# Editing a minibinder against OHCU decarboxylase

A tyrosine on one of the target's helices offers a binder both an aromatic ring to lean on and a hydroxyl for hydrogen bonding. It belongs to 2-oxo-4-hydroxy-4-carboxy-5-ureidoimidazoline (OHCU) decarboxylase from Gammaproteobacteria.

Target sequence: MMLTELNQLSEQHAQQQLSSCCAAERWVEGMVSLRPFESVEQLCQQADIVWQQLSEADYLQAFEAHPKIGDVSSLREKYANTKAIAANEQSGAQHAAEATLQRLAQLNQDYQDKFGFIFIVFATGKSAEQMLELLEQRIHNSREQEIANAAANQMQITNLRLQKLLEVVK

The starting binder has 74 residues, forming two helices joined by a loop: MSLKEIYRRMMNMVMEIIDELFFRIFERAAELNETPLGDHGRIRELQREIRAYMARIEALIDMLEYLIELYRSQ

Modelled complex:
């Protein structure tokens, strides 16, 4: 959709379009109230400003709206246990296998269980290996650090979604 | 080559496949988190792919458990 179209939508229709980019209701309300935007660049700058002024509760509202993928954590835990048994039977390289399996067992569901929200990462320009490395590092952070990390990554996701909405990128 | 060595090689091969499938899930989950919330078709497609990978992993874990039993019996 063109920027001029977004600026001219009814409040309700603008809320629908902007909520597809970020589900935090206070962010959507702030963005609707800032219309008309002068440019896509100015829109994205205002999106960042509105986002940075929000509370933890607003951030959690955005994080919870991400689509769910099922119970991957239980599956990883089962595999980690079975892999440790296989390694022990073969060579007794138990400490190396245990460390790897312990790290793998802490993945997406353990992240969610520890922090109360899903692992949020801006994946554009990153390999799957880089994203897994980030998850392995970030699972050990404090909740306060992960709220900040997730919010920073969510802002990048929101910016990409806004650019897709305004047909700047495909 | 002994049966024990054959089962060891099969266990390692199965674990490599499981590791790759978990990477595939991670890639799809990252794309899912960047997909606009109104793009219901793409969201459902990514979720279906993730479920398919999970089902394959579950079957391969069962196979790995069986291979461990065969290895022990040697």
């Amino acid at each position: 959709m063109m920027l001029t179209e977004l600026n001219q939508l009814s409040e309700q229709h603008a809320q629908q379009q902007l909520s597809s980019c970020c589900a935090a209701e206070r962010w959507v309300e702030g963005m609707v109230s800032l219309r008309p935007f002068e440019s896509v660049e100015q829109l994205c700058q205002q999106a960042d400003i509105v986002w940075q002024q929000l509370s933890e509760a607003d951030y959690l509202q955005a994080f919870e709206a991400h689509p769910k993928i099922g119970d991957v954590s239980s599956l990883r835990e089962k595999y980690a246990n079975t892999k440790a048994i296989a390694a022990n039977e073969q060579s007794g390289a138990q400490h190396a296998a245990e460390a790897t399996l312990q790290r793998l067992a802490q993945l997406n569901q353990d992240y969610q269980d520890k922090f109360g929200f899903i692992f949020i990462v801006f994946a554009t320009g990153k390999s799957a290996e880089q994203m897994l490395e980030l998850l392995e590092q970030r699972i050990h952070n404090s909740r306060e650090q992960e709220i900040a990390n997730a919010a920073a990554n969510q802002m990048q996701i929101t910016n990409l979604r806004l650019q897709k909405l305004l047909e700047v990128v495909k | 080559m002994s049966l024990k060595e054959i089962y060891r090689r099969m266990m390692n091969m199965v674990m490599e496949i499981i590791d790759e499938l978990f990477f595939r899930i991670f890639e799809r989950a990252a794309e899912l988190n960047e997909t606009p919330l109104g793009d219901h078709g793409r969201i459902r497609e990514l979720q279906r792919e993730i479920r398919a990978y999970m089902a394959r992993i579950e079957a391969l874990i069962d196979m790995l458990e069986y291979l461990i039993e065969l290895y022990r019996s040697q």

All structures and binding outcomes here are computed predictions, not measurements.

That tyrosine, target Y79, meets binder M15, I18, D19, F22 and I61. Farther along, binder residues 33–37 turn from helix 1 into the loop beside target S20, P67, A123 and R161. Each step edits the best binder so far, called the parent.

## Step 1: G38S + I43L

Problem: What follows from serine in the loop and leucine in helix 2?

Solution: G38S + I43L is a far poorer predicted binder and is dropped. In the parent, G38 grazes target S20 and I43 rests on target P67. The variant cannot be placed reliably. The turn may need glycine's flexibility, but neither edit is tested alone.

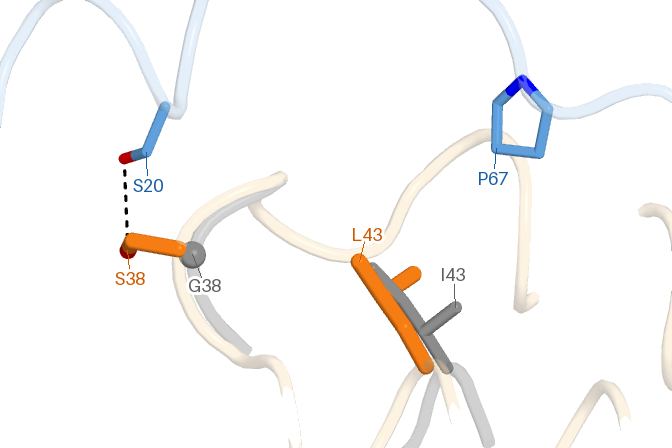
G38S + I43L with target S20 and P67, showing old side chains in gray, new ones in orange and target residues in blue. In every panel, a dashed line is a polar contact in that particular model; the text goes by what most predictions agree on, which may be fewer bonds.

## Step 2: L37K + L64I

Problem: How does a loop lysine fare alongside isoleucine in helix 2?

Solution: L37K + L64I is expected to hurt greatly, so the parent stays. Binder L37 normally nestles against target S20, P67 and R161, while binder L64 touches target T82. No dependable pose emerges. Lysine might be repelled by target R161, though L64I could also contribute.

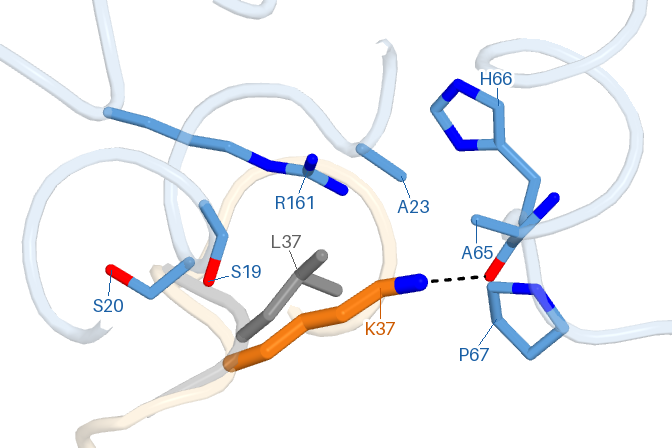
L37K with target residues including S20, P67 and R161.

## Step 3: L37V + I43Q

Problem: What about valine in the loop and glutamine in helix 2?

Solution: L37V + I43Q makes a much poorer predicted binder and is discarded. Both original side chains cover target P67, and the variant's placement is uncertain. Shortening one and making the other polar plausibly erodes a shared hydrophobic patch.

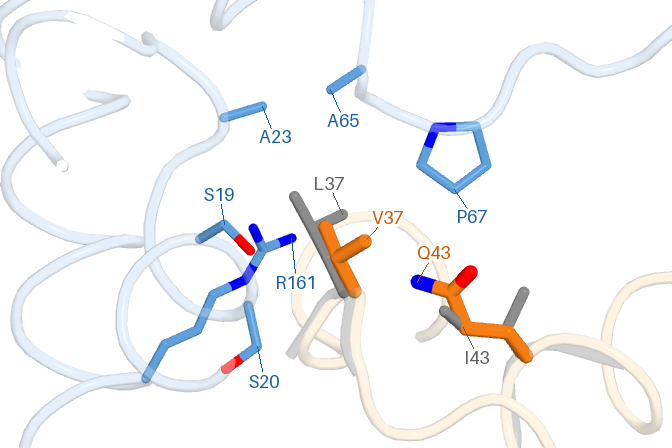
L37V + I43Q near target S20, P67 and R161.

## Step 4: D19P

Problem: What does proline do within helix 1?

Solution: D19P leaves predicted binding about level and is not kept. Binder D19 hydrogen-bonds to target Y79 and forms a salt bridge with target K83, whereas proline touches target E98. Those polar bonds appear dispensable here, and the contacts do not explain why a helix-disrupting residue is tolerated.

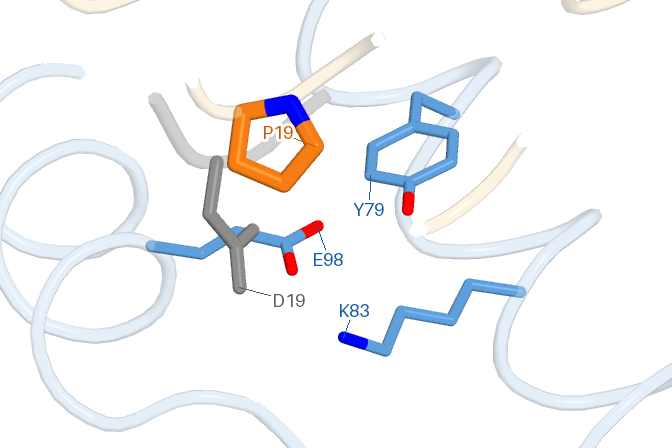
D19P with target Y79, K83 and E98.

## Step 5: E34F

Problem: How does an aromatic ring compare with the acid ending helix 1?

Solution: Predicted binding is far poorer with E34F, so glutamate stays. Binder E34 lies against target F122, A123 and L160, hydrogen-bonding to T124 and to the backbone of A123 and T124. The variant has no trustworthy pose, probably because phenylalanine is bulkier and cannot accept those bonds.

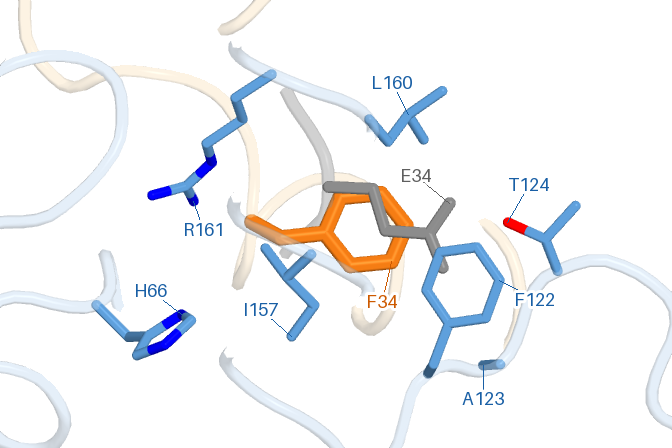
E34F among target residues including F122, A123, T124 and L160.

## Step 6: R8Q

Problem: Does removing a positive charge early in helix 1 matter?

Solution: R8Q is expected to make little difference, and the parent stands. Binder R8 touches target Q90; glutamine keeps that contact and adds a hydrogen bond. Such a bond may merely replace one with water.

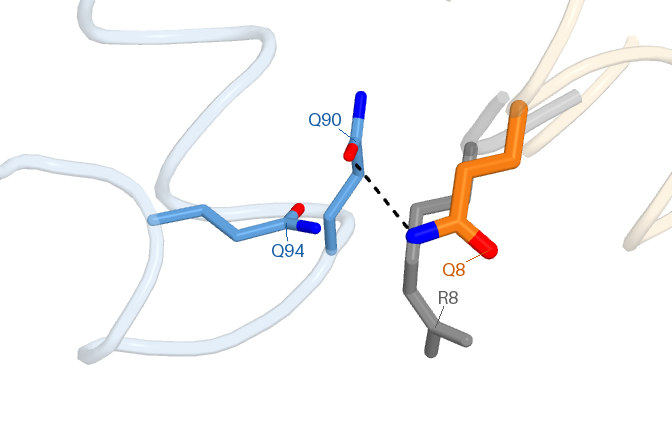
R8Q beside target Q90 and Q94.

## Step 7: A30N + N33S

Problem: What if one side chain grows and another shrinks late in helix 1?

Solution: A30N + N33S is a much poorer predicted binder and is set aside. Binder A30 just reaches target A123, while binder N33 hydrogen-bonds to target H66 and, through its own backbone, target R161. The variant finds no convincing placement. Crowding at 30 or lost reach at 33 could be responsible.

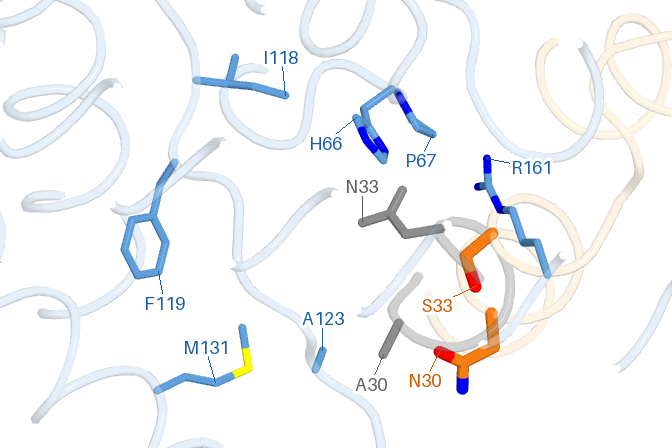
A30N + N33S near target H66, A123 and R161.

## Step 8: M15I

Problem: How does a branched side chain compare with methionine in helix 1?

Solution: M15I is a comparable predicted binder and is not adopted. Binder M15 lies across target Y79, K83 and A86. Isoleucine keeps the backbone hydrogen bond to Y79 but packs only against K83. Binder D19 now leans on target Y79, perhaps compensating, while binder Y71 loses its bond to target E89.

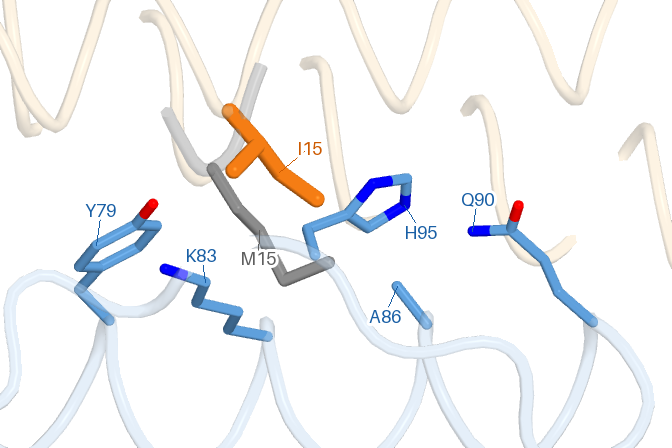
M15I with target residues including Y79, K83 and A86.

## Step 9: Y71R

Problem: What does arginine do near the end of helix 2?

Solution: Y71R is a better predicted binder and becomes the parent. Arginine retains tyrosine's hydrogen bond to the backbone of target E89 but loses the packing there. Binder M11 gains contact with target A86, and binder E65 bonds to target T82. These shifts, or positive charge near acidic E89, may explain the gain.

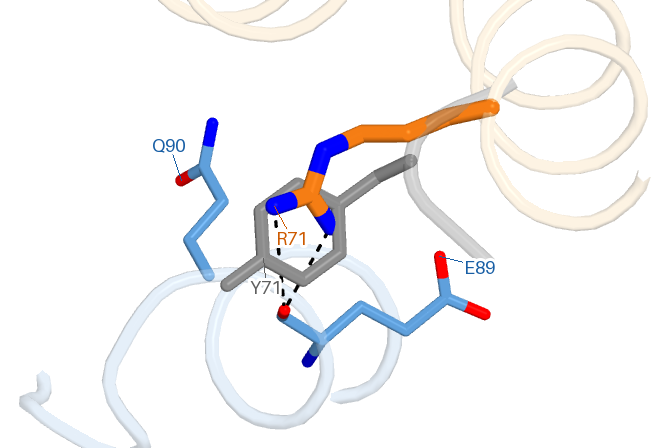
Y71R beside target E89 and Q90.

## Step 10: N33D

Problem: What happens when an amide late in helix 1 becomes an acid?

Solution: N33D is expected to hurt badly and is rejected. The backbone of binder N33 bonds to target R161, but aspartate holds no lasting contact. Binder E34, T35 and P36 also lose contacts with target I157, R161 and K164, respectively. Since the shape barely changes, added charge or the missing amide donor is the likely cause.

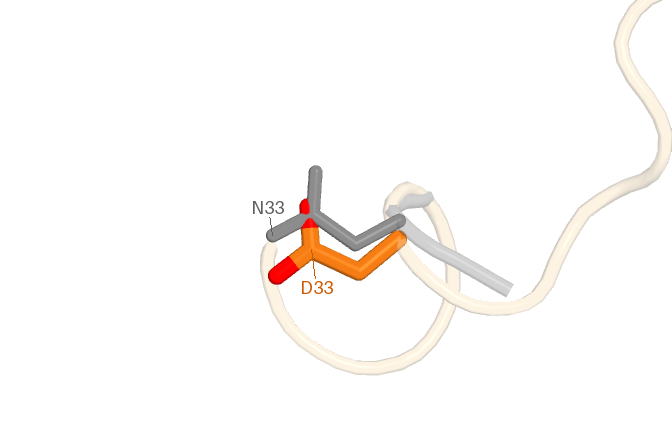
N33D, with the parent laid onto the new pose.

## Step 11: R8D

Problem: What does reversing a charge early in helix 1 do?

Solution: R8D gives a poorer predicted binder, so arginine stays. Aspartate still touches target Q90 and adds a bond through its own backbone, while distant binder E34 loses contact with target I157. The local contacts do not explain the decline.

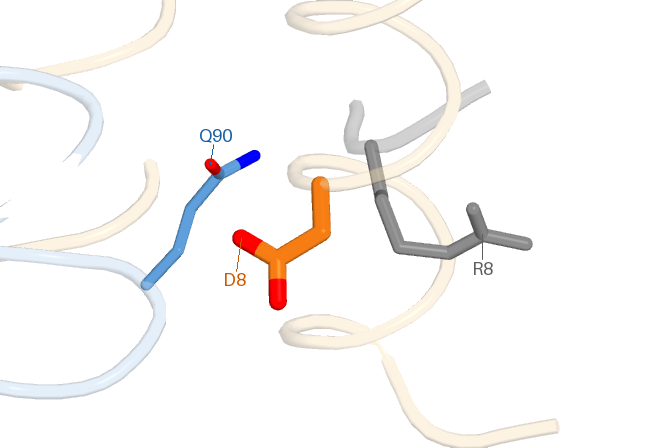
R8D beside target Q90.

## Step 12: R8Q + D19E

Problem: How do a neutral amide and a longer acid fare together in helix 1?

Solution: R8Q + D19E is expected to help, and both edits carry forward. Binder residue 8 leaves target Q90 to touch N88 and bond to the backbone of A86. Binder E19 keeps aspartate's bonds to target Y79 and K83, adds one to H95, and packs against Y79, H95 and E98.

Binder R71 gains bonds to the backbone of target I85 and A86, although binder E65 and R72 lose their bonds to target T82 and E89. Glutamate's reach is a plausible cause, since R8Q alone changes little in an earlier parent, but D19E is never isolated.

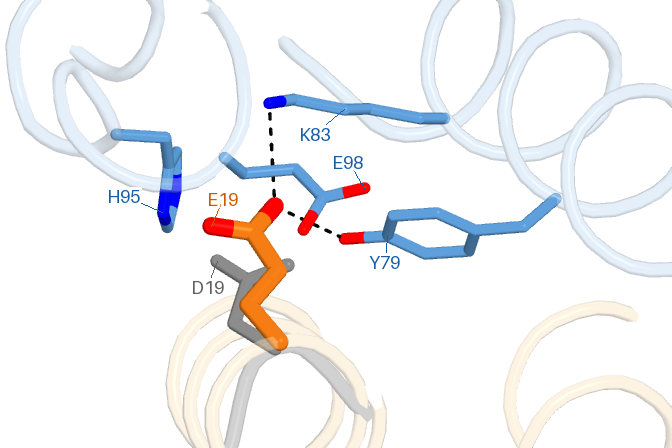
D19E with target Y79, K83, H95 and E98.

## Step 13: I43M

Problem: What does an unbranched side chain do early in helix 2?

Solution: I43M yields a better predicted binder, the new parent. Binder I43 by now only brushes target P67, whereas methionine settles against it, probably through greater length and flexibility. Binder P36 also reaches target L165, while binder Q47 loses its bond to the backbone of target K68.

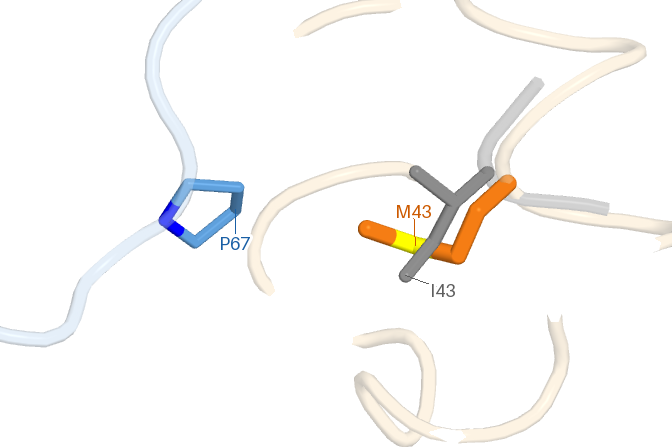
I43M beside target P67.

## Step 14: E16M

Problem: What if an acid in helix 1 turns hydrophobic?

Solution: With E16M, predicted binding is essentially unchanged, and the parent remains. Either side chain rests on target Q94, suggesting that this contact needs no charge. Binder E19 gains contact with target Q94 as binder M11 loses target A86.

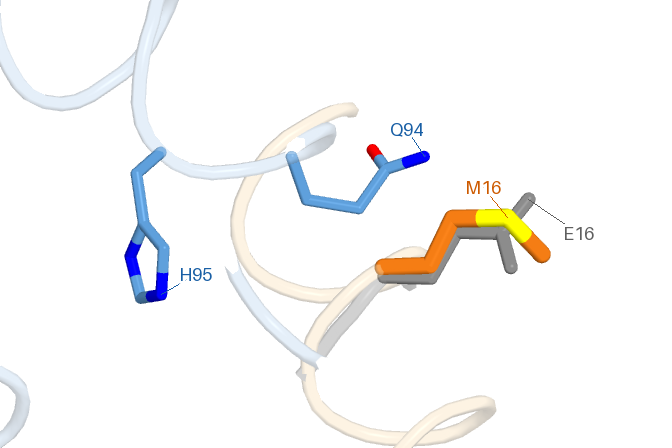
E16M with target Q94 and H95.

## Step 15: L37G

Problem: How does the loop respond to glycine in place of leucine?

Solution: L37G is expected to hurt severely and is dropped. Binder L37 pairs backbone to backbone with target S20 and fits against S20, P67 and R161. Glycine could in principle keep the backbone bond, yet no reliable pose results, suggesting that leucine's side chain anchors the loop.

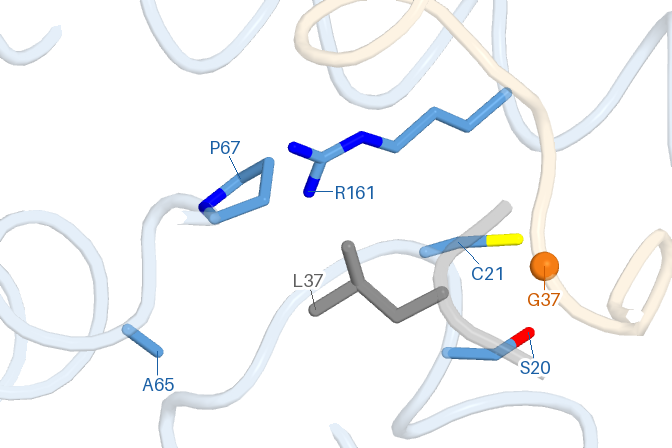
L37G laid onto the parent's pose, near target S20, P67 and R161.

## Step 16: F23V + N33S

Problem: What comes of two smaller side chains in helix 1?

Solution: F23V + N33S is a far poorer predicted binder and is not kept. In the parent, F23 touches target L101, and N33 bonds to target H66 and R161. Neither replacement maintains contact. Steps 7 and 10 cast suspicion on position 33, but F23V may share the blame.

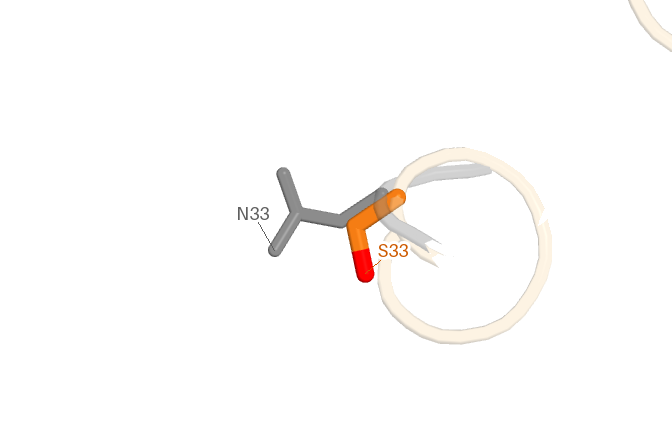
N33S, with the parent laid onto the new pose.

## Step 17: F26D

Problem: How does an acid compare with an aromatic ring in helix 1?

Solution: F26D makes predicted binding much poorer, so phenylalanine stays. Binder F26 sits against target L101, A128 and M131, and the variant cannot be positioned with confidence. Aspartate probably leaves this nonpolar patch unfilled and is costly to remove from water.

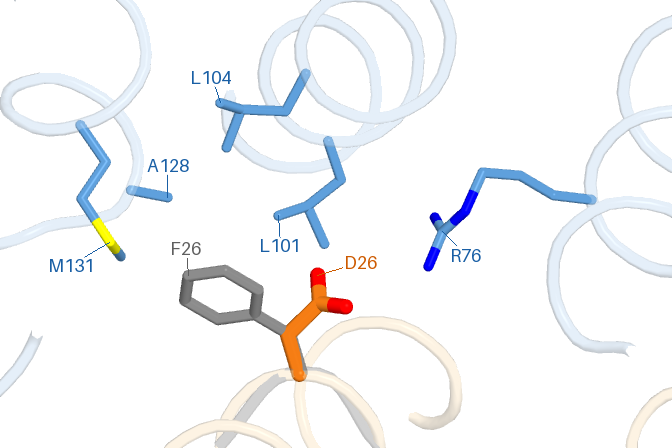
F26D laid onto the parent's pose, near target L101, A128 and M131.

## The design with R8Q + D19E + I43M + Y71R

The best design, from step 13, is a far better predicted binder than the start: MSLKEIYQRMMNMVMEIIEELFFRIFERAAELNETPLGDHGRMRELQREIRAYMARIEALIDMLEYLIELRRSQ

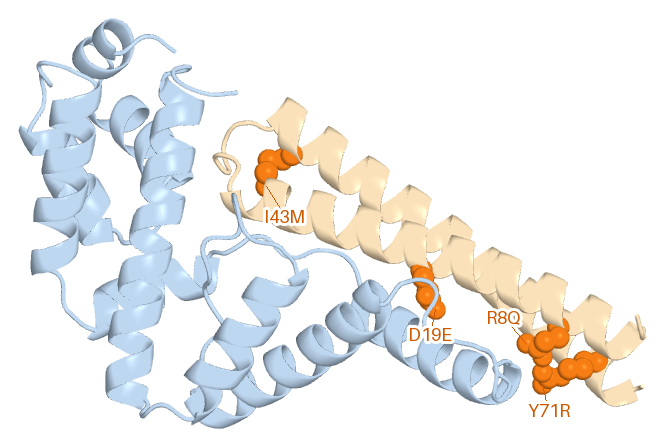
The final complex, with the target pale blue, the binder pale orange and side chains that differ from the start as orange spheres.

## What this target wants

The predictions favor preserving the binder's turn and the helix leading into it. That means a large hydrophobe at 26 for target L101 and M131, asparagine at 33 for target H66, glutamate at 34 for target A123 and T124, and leucine at 37 for target S20, P67 and R161. They disfavor aspartate at 26 or 33, phenylalanine at 34, glycine at 37 and, less strongly, aspartate at 8.

Modelled gains come with methionine at 43 against target P67, arginine at 71 near the target backbone, and glutamine at 8 paired with glutamate at 19. Binder positions 15, 16 and 19 tolerate the replacements tried. An extra hydrogen bond alone, as position 8 shows, need not improve predicted binding.